Side-chain replacements in an antibody Fv modelled against a DUF3572 family protein

The target was a DUF3572 family protein from Alphaproteobacteria, possibly a single domain of it.

Target sequence: MDKDRAEIISINCLSFIAADEKYLAGYLNLTGTDIYQLKKNTENPDEMPSILASVLDYLMQNETYLIEFSEVYEVDPTDIQKARRLFPGADLF

Starting Fv, with the heavy and light chains each numbered sequentially: VH: EVQLVESGAEVKKPGSSVKVSCKASGGSLSNAAISWVRQAPGQGLEWMGGITPVLDLTNYAQKFQGRVTITADRSTSTVYMELSGLRSEDTAVYYCARLKGGRYYRGLDLWGRGTLVTVSS VL: QSVLTQPPSASGTPGQRVTISCSGSSSNIGRSAVYWYQQLPGTAPKLLIYRNDKRPSGVPDRFSGSKSGTSASLAISGLRSEDEADYYCATLDQSLNEDVFGGGTKLTVL

Structure prediction before any mutation:
Amino acid sequence: MDKDRAEIISINCLSFIAADEKYLAGYLNLTGTDIYQLKKNTENPDEMPSILASVLDYLMQNETYLIEFSEVYEVDPTDIQKARRLFPGADLF
Amino acid sequence: EVQLVESGAEVKKPGSSVKVSCKASGGSLSNAAISWVRQAPGQGLEWMGGITPVLDLTNYAQKFQGRVTITADRSTSTVYMELSGLRSEDTAVYYCARLKGGRYYRGLDLWGRGTLVTVSS
Amino acid sequence: QSVLTQPPSASGTPGQRVTISCSGSSSNIGRSAVYWYQQLPGTAPKLLIYRNDKRPSGVPDRFSGSKSGTSASLAISGLRSEDEADYYCATLDQSLNEDVFGGGTKLTVL
């Protein structure tokens, strides 16, 4: 998977969860952060890759949200997993 | 009932900038995204860009990249669109529109009345 | 120049069924959900159809949407004079990473 494509997918995932109160609240609760810290980290290029990794993980753990995102953005759910491997904390082999 | 209230019409000279405001009245922007869509006289709709205000996360159409800046002030529930380097072809009605999350993922389900910007010498 | 292609006009008489086509590509309609907007004369657009075929609350069931391949269609059954408006399709273009609109179709009710 192309690195630029993985970033576009991941940024769109972030926008997807952030524009829905329920999805955003679930993400903040799961990651143990708050909205002010999240916003600060998305403004920091050194922290953004870790944020995108955590957003992809959140989507992959919630099949309903993953399917909804996949329908709107026409992203194969397996491409979410492929994109995840290009961000921090991905070594599972 | 939430309404999007846009700033008033403007007349601008070529080469100047315009900043249009869009205020959410009767609600907040904390769980929404805002798009800016323009419509030149007698023409169709054109997406300019959008913002997720809770994160100040922006996306701009390539055509406007470098000329458009979209910002949000969550304390006043207001989004701003600034367009620089104005030309006569930028004469249009500028709409702000809300993207509500969930069932309307990319559907713009609430629109402002529009702001006419006229660019003339 | 619109990324999505719509006929510039359509017409019908009261009670008829009218369809409005929207043609795109594999980078947009072929991959993304389609939305339809109605714009009555002198007003802002209104969301008519979301996610291909779903209606917001308050939109009559005589409006329906469909999508096949790289094309979408809006159907209006039981046509009424108040349906005279401009209609726009819209979707995400995945290659541009932008929302794109069709050029619009002016529906005239005769």

All structures and binding outcomes described here were predicted by computation, not measured.

In trial 1, heavy S28N gave a better predicted binder than the starting Fv and became the working design. The starting Fv could not be placed reliably on the target, whereas the variant could. Asn28, in CDR-H1, made no consistent contact itself, so the contacts did not explain the gain.

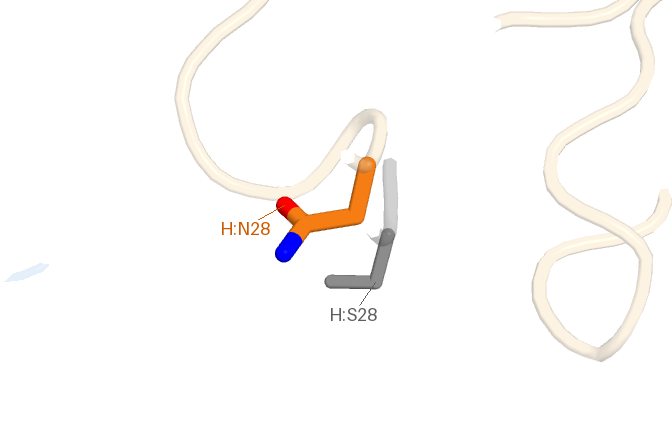
Heavy S28N, with no target residue near enough to draw; close-ups show old side chains in gray, new ones in orange and target residues in blue. In every panel, a dashed line is a polar contact in that particular model; the discussion ignores those that don't recur across predictions.

Trial 2 made heavy T52W, and predicted affinity decreased sharply. Thr52 in CDR-H2 had rested against target Ala18, and with tryptophan no reliable binding mode emerged. The indole was probably too large to fit against this helix.

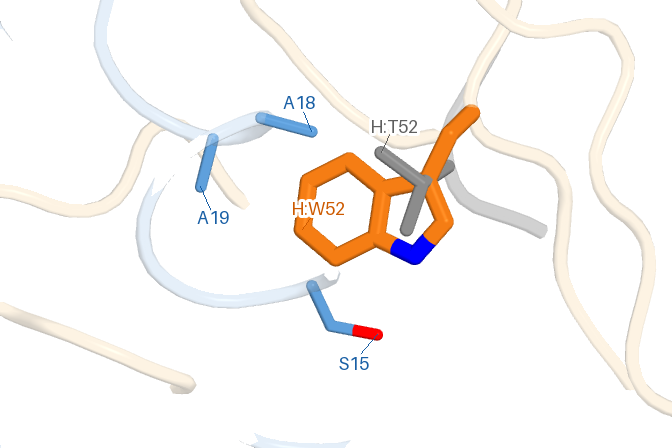
Heavy T52W with target Ser15, Ala18 and Ala19.

Trial 3 combined light S32H, S95Y and N97Y, and scored far below the working design. Ser32 in CDR-L1 had grazed target Tyr73 and Glu74, while in CDR-L3 Ser95 had brushed target Ile8 and Asn97 had leaned on it. The variant's placement was uncertain. Three added rings may have crowded the interface, but none could be blamed individually.

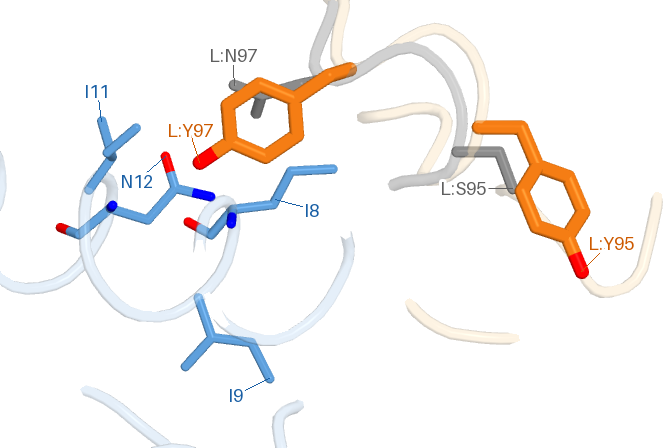
Light N97Y and S95Y, laid onto the earlier pose, with target Ile8, Ile9, Ile11 and Asn12.

Heavy L57M with light A33L and S95K, in trial 4, produced a much poorer predicted binder. Heavy Leu57 had covered target Leu14 and Ser15, light Ala33 had met target Glu74, and light Ser95 had just reached target Ile8. The complex could no longer be modelled with confidence, and the cause was not isolated.

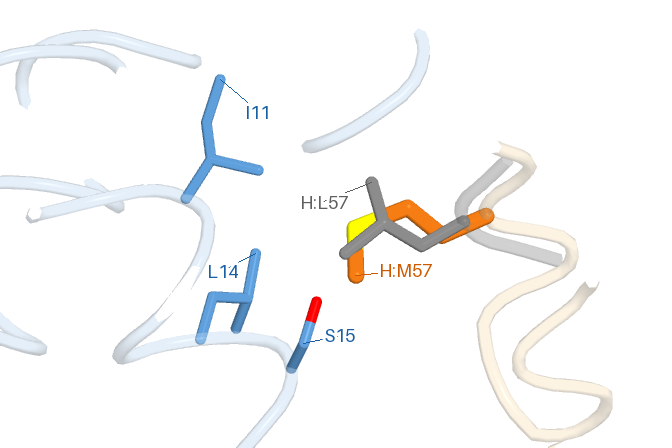
Heavy L57M with target Ile11, Leu14 and Ser15.

Trial 5 introduced heavy L29F, G102R and Y104R; predicted affinity increased, and all three were kept. Position 29 made no lasting contact before or after. In CDR-H3, position 102 exchanged faint contacts with target Phe16 and Val72 for one with Asp20, and Arg104, unlike the tyrosine, lightly reached target Glu68 and Val72. Heavy Asn31 gained a hydrogen bond to the target Ala18 backbone and contact with Ala19, and heavy Arg106 met target Val72. Positive charge plausibly suited this acidic surface, although the credit could not be divided.

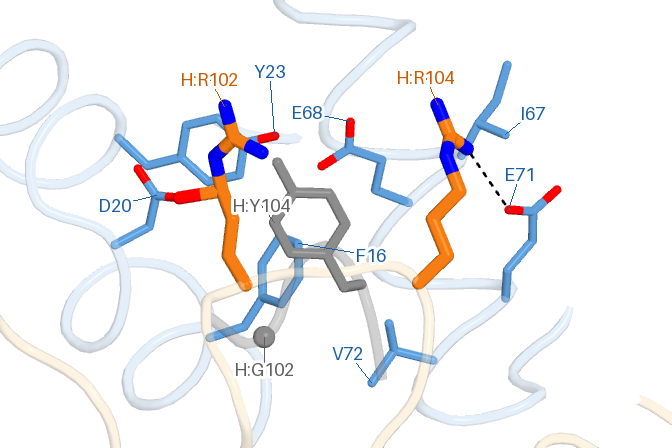
Heavy Y104R and G102R with target Phe16, Asp20, Tyr23, Glu68, Glu71 and Val72.

In trial 6, heavy N31H outperformed the working design in silico and succeeded it. Asn31 had hydrogen-bonded to the target Ala18 backbone and lain against Ala19, Asp20 and Glu21. His31 lacked that bond in this model but lay against all four residues, suggesting that a flat, polar ring fitted the helix end well.

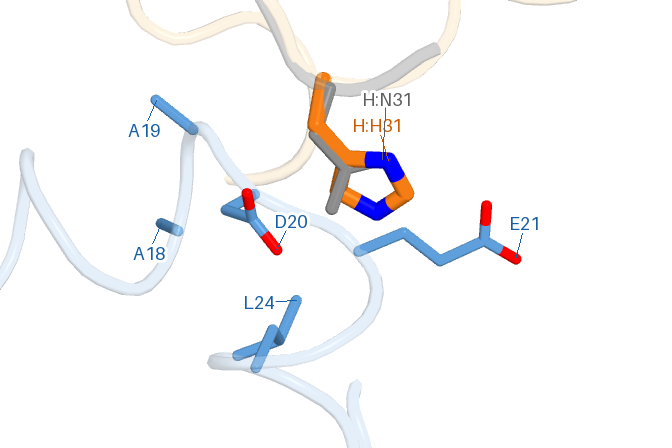
Heavy N31H with target Ala18, Ala19, Asp20, Glu21 and Leu24.

With heavy H31K in trial 7, predicted affinity was much lower. Of the histidine's contacts with target Ala18 through Glu21, lysine retained only Glu21. A charge complementary to the nearby acids apparently could not make up for the lost fit.

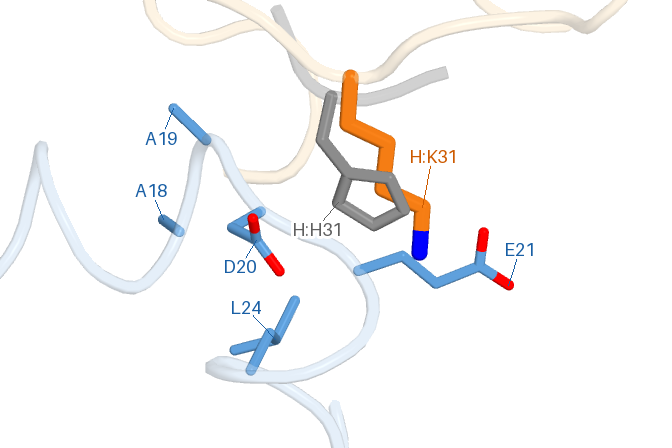
Heavy H31K with target Ala18, Ala19, Asp20, Glu21 and Leu24.

Trial 8 tested heavy T52S, which underperformed by a wide margin in silico. Thr52 had sat against target Ala18 and Ala19, but serine only skimmed Ala18. Heavy Val54 also lost target Ala18 and Leu24, and heavy Leu57 lost target Ser15. Heavy Arg104 gained contacts with target Phe16 and Asp20 and a hydrogen bond to Tyr23, without rescuing the design. The threonine methyl group seemed to help seat CDR-H2.

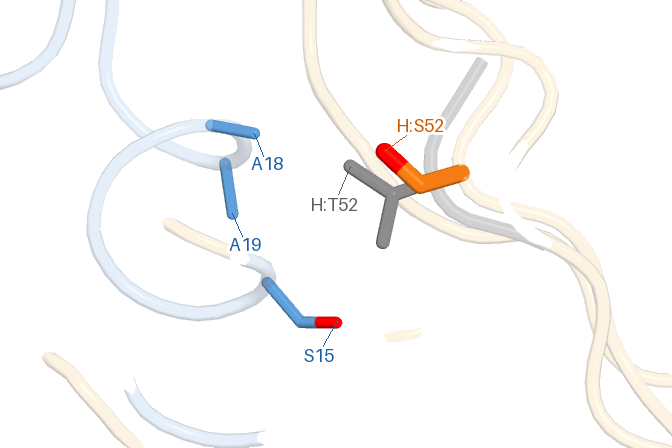
Heavy T52S with target Ser15, Ala18 and Ala19.

The trial 9 variant, carrying heavy L55I and R104K with light R51M, was a poorer predicted binder. Ile55 kept the leucine's contacts with target Leu14, Ala18, Ile35, Leu38 and Lys39. Lys104 traded a faint contact with target Val72 for a salt bridge to Asp20 and contacts with Tyr23 and Glu68. In CDR-L2, Arg51 had touched target Glu71 and formed a salt bridge with Glu74, whereas methionine met only Val72. The light Ser32 backbone gained a hydrogen bond to target Glu74, which light Ala33 no longer touched. The lost salt bridge was a plausible cause, though it was not tested alone.

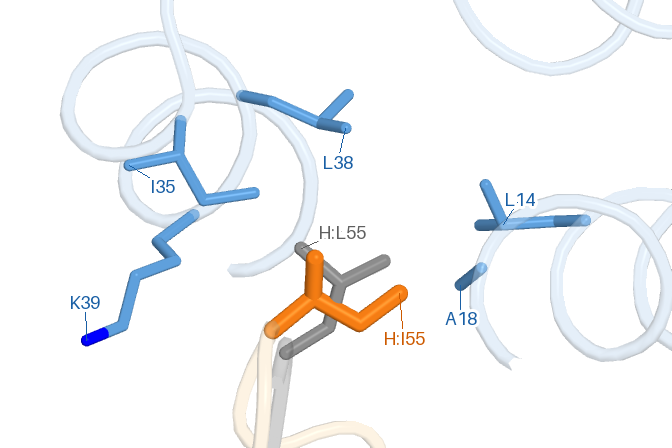
Heavy L55I with target Leu14, Ala18, Ile35, Leu38 and Lys39.

In trial 10, light A33D scored below the working design. Like alanine, aspartate lay against target Glu74, but it brought two negative charges together. Repulsion probably outweighed a new contact between heavy Arg104 and target Glu68.

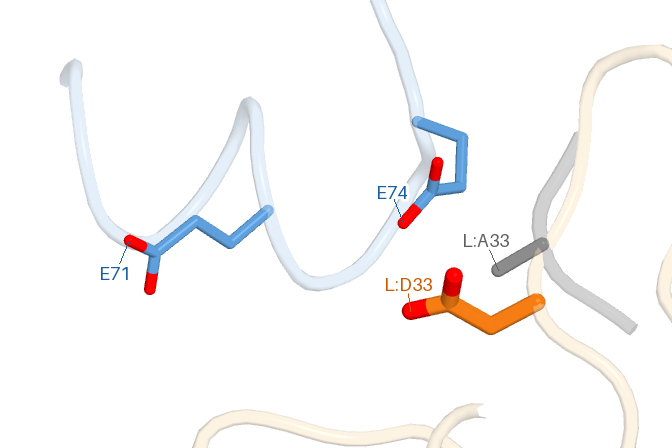
Light A33D with target Glu71 and Glu74.

After heavy R103Y in trial 11, predicted affinity decreased greatly. Arg103 had held no persistent contact; tyrosine reached target Glu68, while heavy His31 lost target Ala19. These changes hardly accounted for so large a drop, to which removing positive charge near an acidic surface may have contributed.

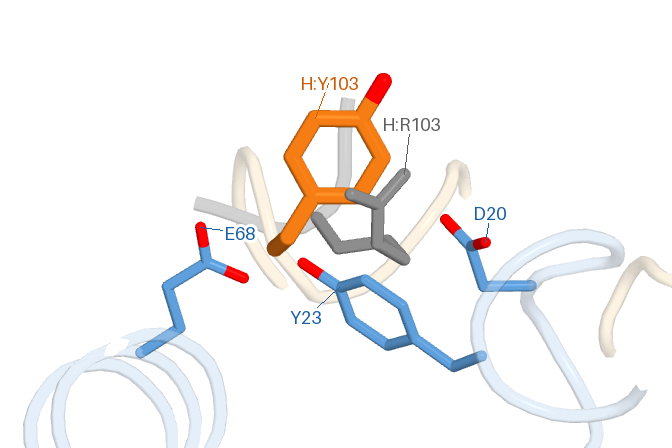
Heavy R103Y with target Asp20, Tyr23 and Glu68.

Light A33S, in trial 12, gave higher predicted affinity and was carried forward. Where alanine had simply touched target Glu74, serine hydrogen-bonded to it through both backbone and side chain. A small, neutral donor appeared to suit the carboxylate, consistent with the penalty for aspartate.

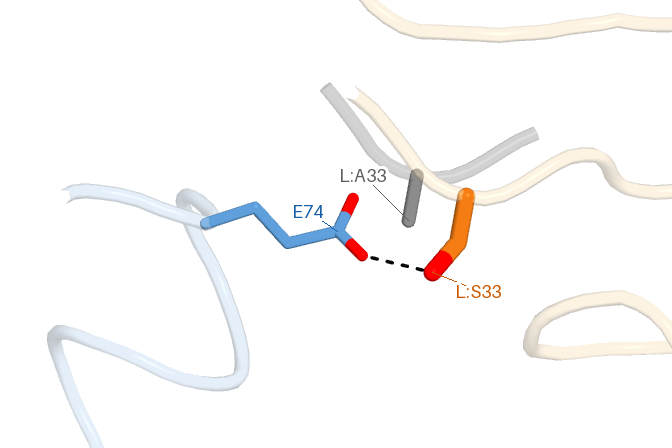
Light A33S with target Glu74.

Trial 13 combined heavy H31N, T52V and R104E, and underperformed the working design in silico. Asn31 hydrogen-bonded to the target Ala18 backbone and kept the histidine's contacts with Ala19 and Glu21, but not Asp20. Val52 retained target Ala18 and lost Ala19. Glu104 gave up the salt bridge that arginine had by then formed with target Glu71 and found no stable partner, while heavy Arg103 gained target Tyr23. Both the charge reversal and the return to asparagine were plausible contributors.

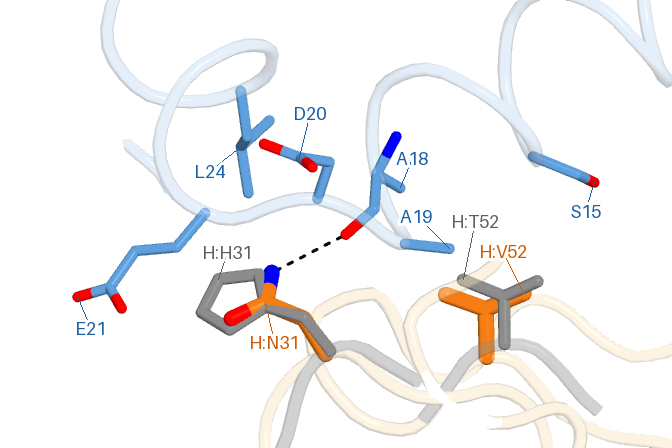
Heavy H31N and T52V with target Ser15, Ala18, Ala19, Asp20, Glu21 and Leu24.

In trial 14, heavy T52I, G101T and Y105M together scored above the working design and were adopted. Ile52 added target Ser15 to the threonine's contacts with Ala18 and Ala19. Thr101 grazed target Phe16, Ala19, Val72 and Tyr73, where glycine had made no regular contact, and Met105 brushed target Val72 as tyrosine had. Heavy Asn28 gained a hydrogen bond to target Glu21, and heavy Arg104 settled against target Glu71. Heavy Val54 lost target Ala18, and heavy Asp56 approached the like-charged target Glu43. Isoleucine may have filled a space that serine left open and tryptophan overfilled, but its share was not isolated.

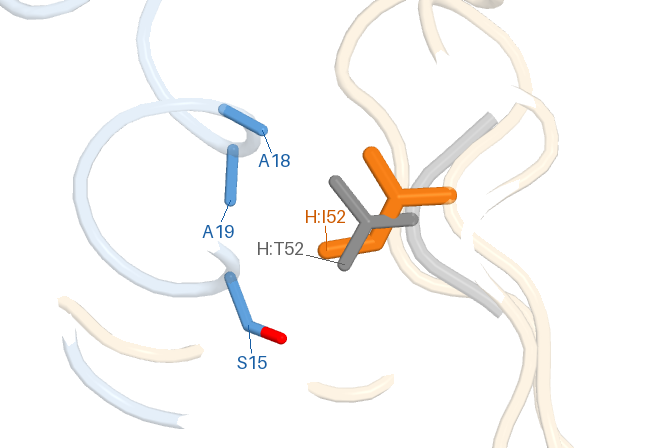
Heavy T52I with target Ser15, Ala18 and Ala19.

Trial 15 made heavy D56V and R106Q with light S33R, and predicted affinity was far lower. Heavy Asp56 had formed a salt bridge with target Lys39 despite nearby Glu43, heavy Arg106 had rested on target Tyr73, and light Ser33 had hydrogen-bonded to target Glu74. No dependable complex was obtained, and disruption of any of these could have been responsible.

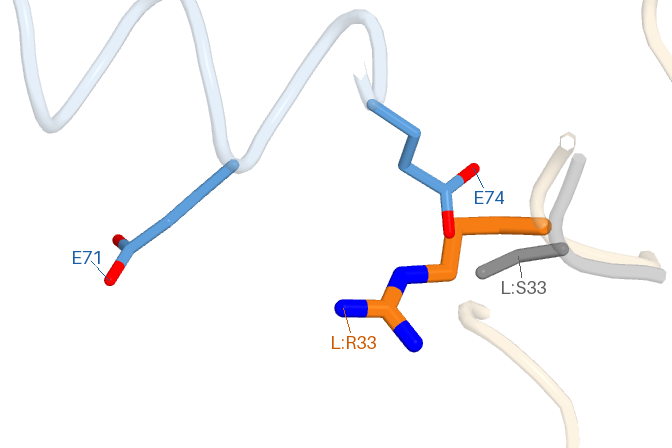
Light S33R, laid onto the earlier pose, with target Glu71 and Glu74.

Heavy R106W, in trial 16, yielded a far poorer predicted binder. Arginine had lain against target Tyr73; tryptophan instead met Phe16, Ala19 and Val72 and hydrogen-bonded to Glu68. Heavy Thr101 gained closer contact with target Ala19 and Asp20, including a hydrogen bond to the latter. However, heavy Asn28 lost its bond to target Glu21, and heavy His31 lost both contact with target Ala19 and a bond to the Ala18 backbone. The bulky ring seemed to win contacts at the expense of CDR-H1.

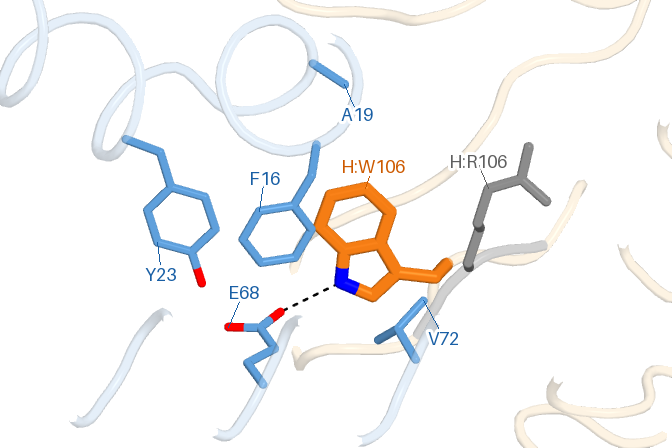
Heavy R106W, with the old binder laid onto the new pose, beside target Phe16, Ala19, Tyr23, Glu68 and Val72.

The best design overall came from trial 14, carrying heavy S28N, L29F, N31H, T52I, G101T, G102R, Y104R and Y105M and light A33S. It was a far better predicted binder than the starting Fv, with a confidently modelled interface.

Final sequence: VH: EVQLVESGAEVKKPGSSVKVSCKASGGNFSHAAISWVRQAPGQGLEWMGGIIPVLDLTNYAQKFQGRVTITADRSTSTVYMELSGLRSEDTAVYYCARLKTRRRMRGLDLWGRGTLVTVSS VL: QSVLTQPPSASGTPGQRVTISCSGSSSNIGRSSVYWYQQLPGTAPKLLIYRNDKRPSGVPDRFSGSKSGTSASLAISGLRSEDEADYYCATLDQSLNEDVFGGGTKLTVL

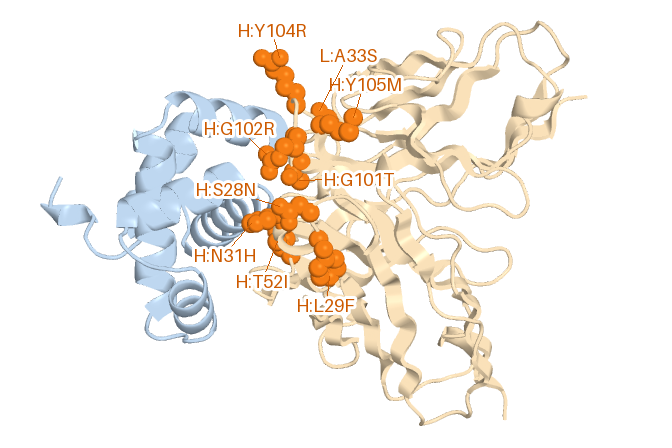
The final complex, with the target pale blue, the binder pale orange and side chains differing from the start as orange spheres.

The predictions favored medium-sized aliphatic side chains in CDR-H2: heavy Ile52 against target Ser15, Ala18 and Ala19, with heavy Val54, Leu55 and Leu57 covering target Leu14, Leu24, Ile35 and Leu38. Beside them, heavy Asp56 paired with target Lys39. In CDR-H1, polar residues served the helix end, with His31 bonded to the target Ala18 backbone and Asn28 to target Glu21. CDR-H3 was best left basic, with Arg102 and Arg104 bridging to target Asp20 and Glu71, Arg106 on target Tyr73, and Arg103 retained. The light chain supplied neutral hydrogen bonds, from Ser33 to target Glu74, Gln94 to the target Tyr73 and Glu74 backbone, and Asn97 to target Asn12.

Tested singly, the disfavored choices were serine or tryptophan at heavy 52, lysine at heavy 31, tyrosine at heavy 103, tryptophan at heavy 106 and aspartate at light 33. Larger residues at light 32, 33, 95 and 97 and loss of light Arg51 also warranted caution, although these were tested only in combination.